# Reading an antibody interface on a Bacteroidota HMA domain

An arginine projects from a strand of the target, close to a loop crowded with aspartates. The target is an HMA domain-containing protein from Bacteroidota, and the binder is an antibody Fv. Every complex here is a model, and every binding outcome a prediction rather than a measurement.

Target: MDILVFKTSVTQAQQVSKVKTLLTSIPAVIKWNFDLDDPDNILRVIADQLSPRQVESVLQTAGFSCQELDD

Starting binder: VH: QVQLVQSGAEVKKPGASVKVSCKASGYTFKKHYIHWVRQAPGQGLEWMGRIRPSSGYTKYAPRLQDRVTMTRDTSTSTVYMELSSLRSEDTAVYYCARLPFKRPELDYWGQGTTVTVSS VL: DVVMTQSPLSLPVTLGQPASISCKSSQSLLDVYGNWNLNWFQQRPGQSPRRLIYEASNRLSGVPDRFSGSGSGTDFTLKISRVEAEDVGVYYCMQLLQGLGTFGQGTRLEIK

Numbering runs sequentially along each chain. Binder residues are marked VH or VL, and unmarked residues are the target's. Each variant is built on and compared with the incumbent, the best design so far.

## 1. VH Tyr33 and VL Gln98

VH Tyr33 hydrogen-bonds to Asp35 and Asp38 and rests against Arg44, while VL Gln98 grazes Asp37. Does phenylalanine in place of VH Tyr33, with glutamate in place of VL Gln98, make a better binder?

Result: No, a worse one is predicted. No reliable pose emerges, but losing the hydroxyl and adding negative charge near aspartates could both hurt.

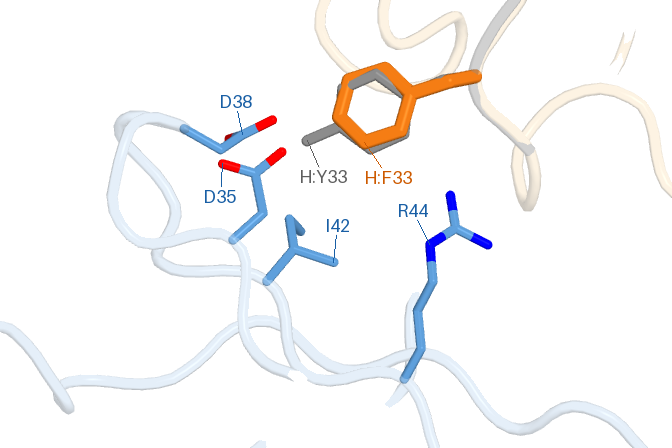
Phenylalanine in place of VH Tyr33, laid onto the incumbent's pose near Asp35, Asp38, Ile42 and Arg44 (old side chain gray, new orange, target blue). These views use one predicted model apiece and draw its polar contacts as dashes; only those that persist from model to model count as bonds in the text.

## 2. VL Gln98

Is isoleucine in place of VL Gln98, which grazes Asp37, likely to make the binder stickier?

Result: No, predicted binding is unchanged. Isoleucine also just brushes Asp37, suggesting a peripheral position.

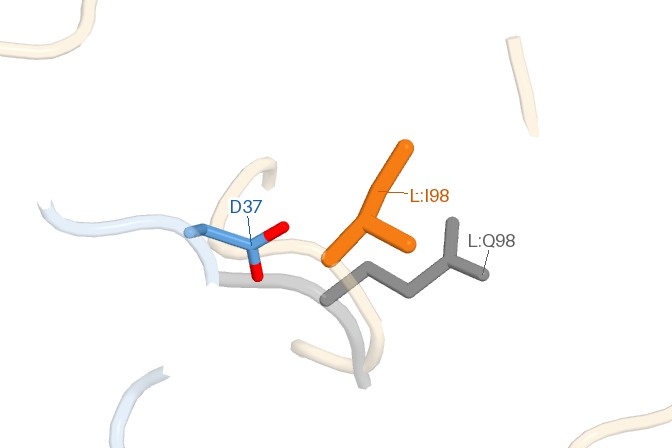
Isoleucine in place of VL Gln98, beside Asp37.

## 3. VH Lys31 and VL Tyr33

VH Lys31 touches Val5 and hydrogen-bonds to the Ile3 backbone and, through its own backbone, to Arg44. VL Tyr33 touches Val16 and Phe34, hydrogen-bonding to the latter's backbone. Does tyrosine in place of VH Lys31, with leucine in place of VL Tyr33, improve recognition?

Result: No, modelled recognition is unaffected. VH Tyr31 meets Val5 and Leu69, VL Leu33 meets Trp32, Asn33 and Phe34, and VH Lys30 bonds to the Leu69 backbone. These contacts may offset the lost hydrogen bonds.

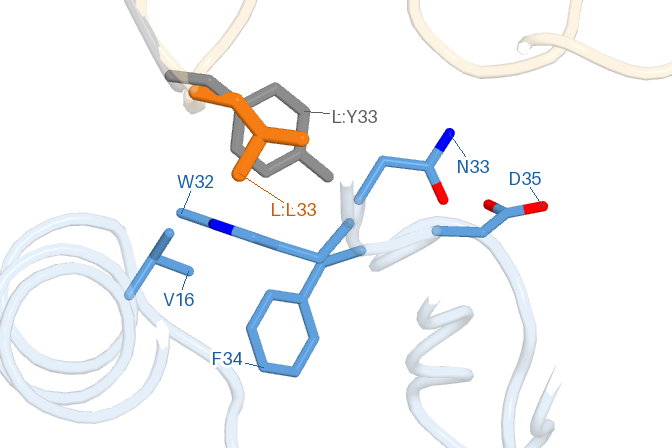
Leucine in place of VL Tyr33, near Val16, Trp32, Asn33 and Phe34.

## 4. VH Tyr57

VH Tyr57 lies against Asp38 and Pro39. Does valine in its place strengthen binding?

Result: No, computed binding stays about the same. Valine keeps only Pro39, while VH Lys102 gains contact with Asn33, perhaps compensating.

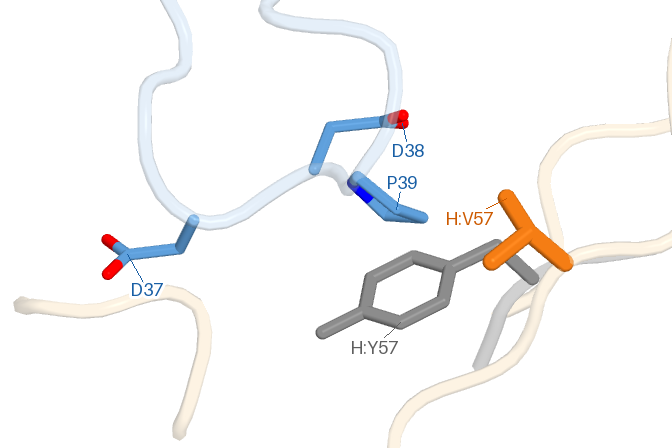
Valine in place of VH Tyr57, near Asp37, Asp38 and Pro39.

## 5. VL Val32

VL Val32 scarcely reaches Ala13. Is the variant with tryptophan in its place a weaker or stronger partner?

Result: Apparently neither, in the model. Tryptophan settles against Ala13 and Leu36, so extra contact need not bring a gain.

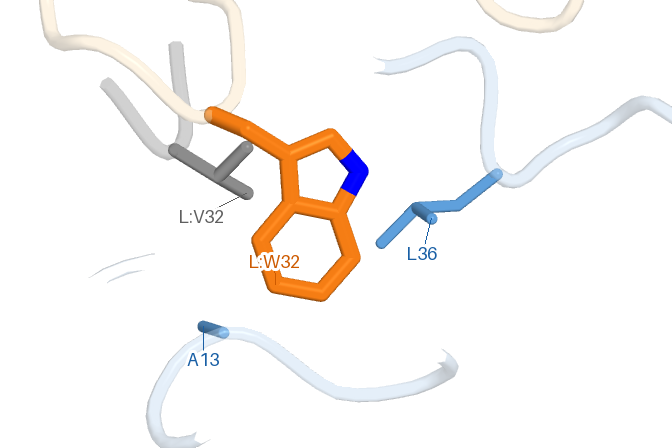
Tryptophan in place of VL Val32, near Ala13 and Leu36.

## 6. VH Lys31 and VL Gly99

VH Lys31 engages Ile3, Val5 and Arg44, and the VL Gly99 backbone hydrogen-bonds to Asp37. Does methionine in place of VH Lys31, with histidine in place of VL Gly99, make a better binder?

Result: No, the prediction is worse, and the pose uncertain. Methionine lacks lysine's hydrogen-bonding amine and histidine may crowd the acidic loop, so either could be responsible.

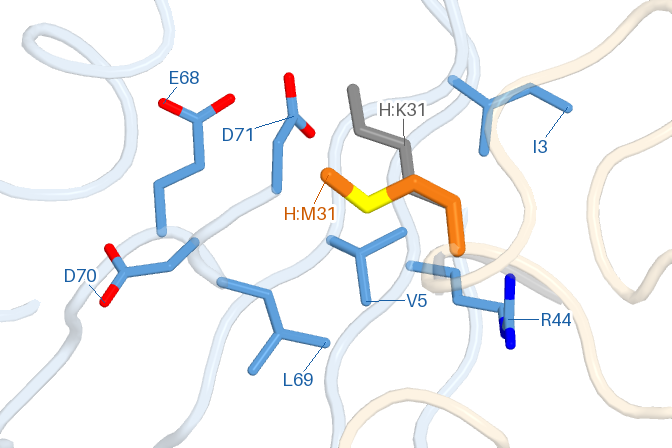
Methionine in place of VH Lys31, laid onto the incumbent's pose near Ile3, Val5 and Arg44.

## 7. VH Arg52

VH Arg52 forms salt bridges with Asp38 and Asp40 and leans on Ile42. Is phenylalanine in its place likely to make the binder stickier?

Result: No, it is predicted to be less sticky. The binder cannot be placed with confidence, plausibly because a neutral ring cannot form those bridges.

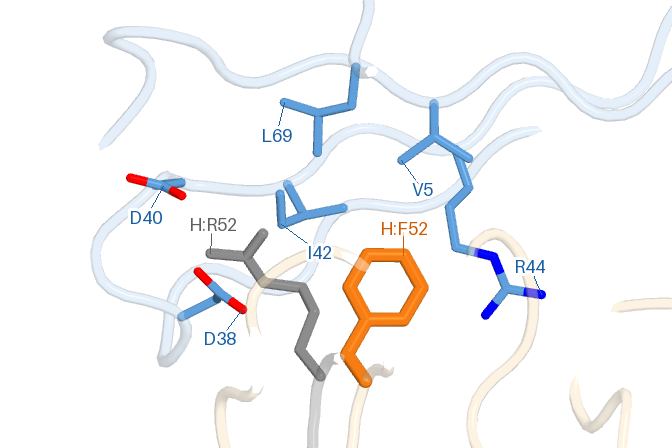
Phenylalanine in place of VH Arg52, near Asp38, Asp40 and Ile42.

## 8. VH Ser54 and VL Gln98

VH Ser54 skims Leu69, and VL Gln98 skims Asp37. Does methionine in place of VH Ser54, with leucine in place of VL Gln98, improve recognition?

Result: No, predicted recognition worsens. There is no dependable pose, and the faint original contacts do not explain the loss.

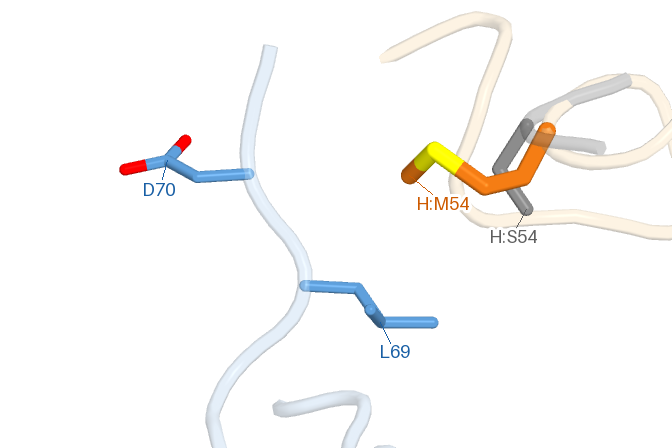
Methionine in place of VH Ser54, near Leu69 and Asp70.

## 9. VH Arg52

Does lysine in place of VH Arg52, the partner of Asp38 and Asp40, strengthen binding?

Result: No, computed binding gets weaker, and the pose is unresolved. Since lysine and phenylalanine both fall short, the site probably needs arginine's broad, charged guanidinium group to span both aspartates.

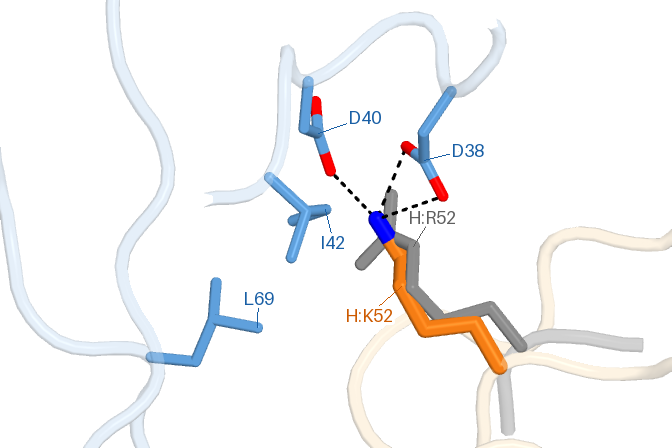
Lysine in place of VH Arg52, near Asp38, Asp40 and Ile42.

## 10. VH Lys59 and VL Tyr33

VH Lys59 brushes Asp37, while VL Tyr33 engages Val16 and Phe34. With threonine in place of VH Lys59 and leucine in place of VL Tyr33, is the variant a weaker or stronger partner?

Result: Neither, the prediction suggests. Threonine makes no lasting contact, and leucine keeps Val16 and Phe34 without the backbone hydrogen bond, which seems dispensable here.

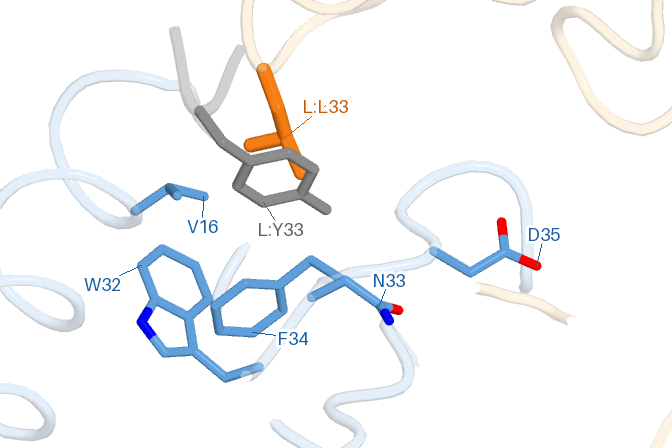
Leucine in place of VL Tyr33, near Val16 and Phe34.

## 11. VH Glu105

VH Glu105, in CDR-H3, hardly reaches Ile3. Does leucine in its place make a better binder?

Result: Yes, it is predicted to, and this variant becomes the incumbent. Leucine nestles against Ile3 and Ile46, a nonpolar patch that likely suits it better than a carboxylate. VH Pro104 also meets Ile46 and VH Arg50 gains a salt bridge to Asp37, though VH Tyr33 loses its hydrogen bond to Asp35.

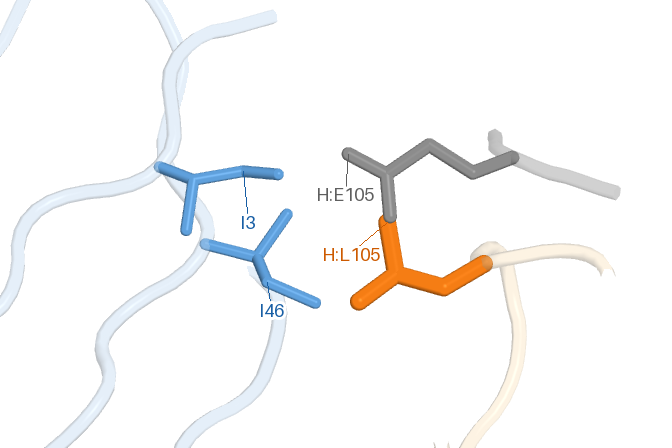
Leucine in place of VH Glu105, near Ile3 and Ile46.

## 12. VH Tyr33 and VL Tyr33

VH Tyr33 now touches Asp35 and hydrogen-bonds to Asp38. VL Tyr33 contacts Val16, Trp32, Asn33 and the Phe34 backbone. Is lysine in place of VH Tyr33, with phenylalanine in place of VL Tyr33, likely to make the binder stickier?

Result: No, it is expected to be less sticky. The pose shifts: VH Lys33 contacts Asp71 and lies near Arg44, while VL Phe33 meets Lys31, Arg44 and Ile46. Repulsion between the new lysine and Arg44 may contribute, but neither edit is tested alone.

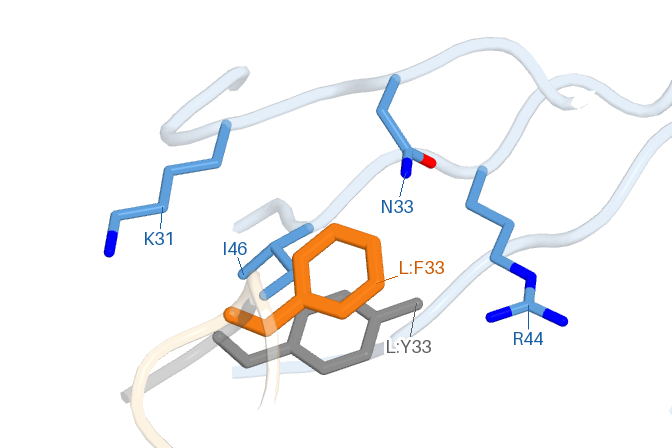
Phenylalanine in place of VL Tyr33, near Lys31, Arg44 and Ile46, with the incumbent laid onto the variant's pose.

## 13. VL Gln98

Does tyrosine in place of VL Gln98, still at the fringe of Asp37, improve recognition?

Result: No, computed recognition is unaffected, although VH Lys59 gains a salt bridge to Asp37. Like isoleucine, tyrosine only grazes that aspartate.

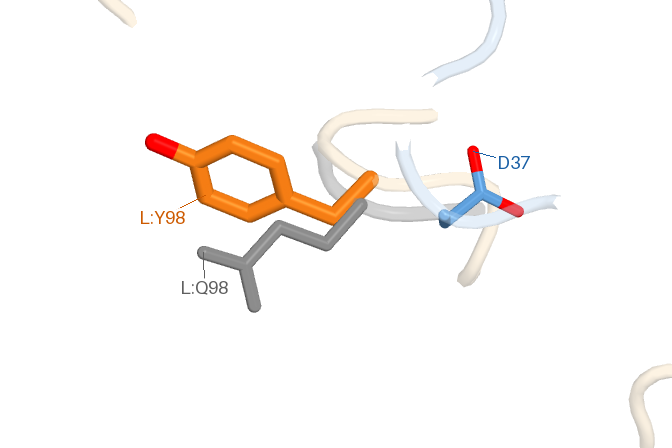
Tyrosine in place of VL Gln98, beside Asp37.

## 14. VH His32 and VH Arg50

VH His32 lightly touches Ile3 and Arg44, and VH Arg50 forms salt bridges with Asp35 and Asp37. Does aspartate in place of VH His32, with tyrosine in place of VH Arg50, strengthen binding?

Result: No, modelled binding gets weaker. VH Asp32 finds no stable partner and VH Tyr50 merely brushes Asp37. Among other shifts, VH Lys31 trades its Ile3 bond for a bridge to Asp71, and VH Leu105 leaves Ile46. The lost arginine bridges are a plausible cause, though the edits cannot be separated.

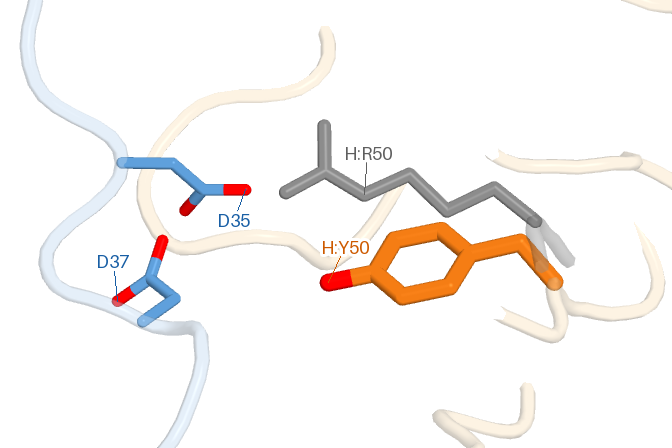
Tyrosine in place of VH Arg50, near Asp35 and Asp37.

## 15. VH Lys102

VH Lys102 makes glancing contact with Trp32 and Asn33. Is the variant with alanine in its place a weaker or stronger partner?

Result: Far stronger, by prediction, and it becomes the incumbent. Alanine sits against Lys31, which gains a salt bridge to VL Glu55. Removing a long, positive side chain probably relieves crowding or repulsion at that target lysine. Elsewhere, VH Tyr33 regains its Asp35 bond and VH Lys59 bridges to Asp37, while VH Lys31 loses its Arg44 bond and VH Pro104 leaves Ile46.

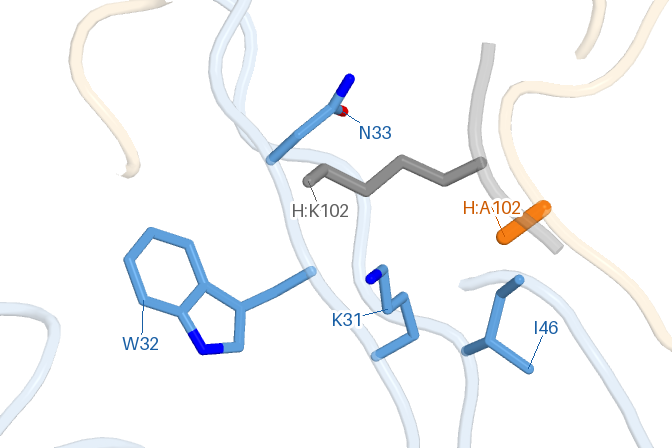
Alanine in place of VH Lys102, near Lys31, Trp32 and Asn33.

## 16. VL Tyr33 and VL Asn35

VL Tyr33 covers Val16, Trp32, Asn33 and Phe34 and bonds to the Phe34 backbone, while VL Asn35 just reaches Lys31. Does asparagine in place of VL Tyr33, with tyrosine in place of VL Asn35, make a better binder?

Result: Yes, in the model it does, and both edits are kept. VL Asn33 retains the backbone bond and touches target Asn33 and Phe34, while VL Tyr35 lies against Lys31. VH Tyr57 gains a hydrogen bond to Asp37 and VL Val32 meets Leu36, though VH Tyr33 loses its Asp35 bond. A ring alongside Lys31 may help, but the gain belongs to the pair.

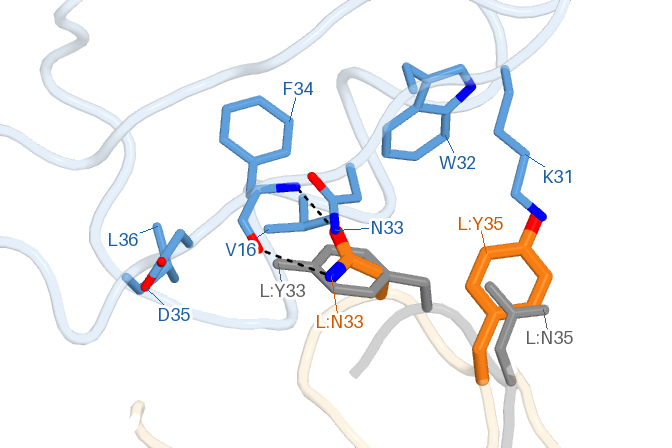
Asparagine in place of VL Tyr33 and tyrosine in place of VL Asn35, near Lys31, Asn33 and Phe34.

## What this target wants

The best design is variant 16, predicted to bind far better than the start, with a confidently modelled interface. It carries VH Leu105, VH Ala102, VL Asn33 and VL Tyr35.

Final binder: VH: QVQLVQSGAEVKKPGASVKVSCKASGYTFKKHYIHWVRQAPGQGLEWMGRIRPSSGYTKYAPRLQDRVTMTRDTSTSTVYMELSSLRSEDTAVYYCARLPFARPLLDYWGQGTTVTVSS VL: DVVMTQSPLSLPVTLGQPASISCKSSQSLLDVNGYWNLNWFQQRPGQSPRRLIYEASNRLSGVPDRFSGSGSGTDFTLKISRVEAEDVGVYYCMQLLQGLGTFGQGTRLEIK

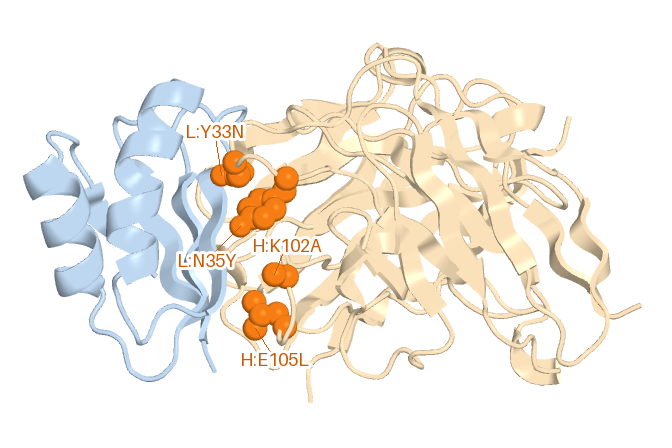
The final complex, with the target pale blue, the binder pale orange and side chains that differ from the start as orange spheres.

The predictions favor positive charge facing Asp35, Asp37, Asp38 and Asp40, supplied by VH Arg50, VH Arg52 and VH Lys59, with hydrogen bonds from VH Tyr33 and VH Tyr57. Over Ile3 and Ile46 they favor nonpolar side chains, namely VH Leu105 and the never-edited VH Phe101. Around Lys31 they favor a small, neutral VH Ala102, accompanied by acidic VL Glu55 and aromatic VL Tyr35. VH Lys30, VH Lys31 and VL Asn33 add hydrogen bonds to the target's backbone.

The predictions argue against replacing VH Arg52, even with lysine, and against glutamate at VH 105 or lysine at VH 102. Paired edits also suggest caution about replacing VH Tyr33 or VH Arg50. Extra bulk alone at VL 32 or VL 98 brings no predicted benefit.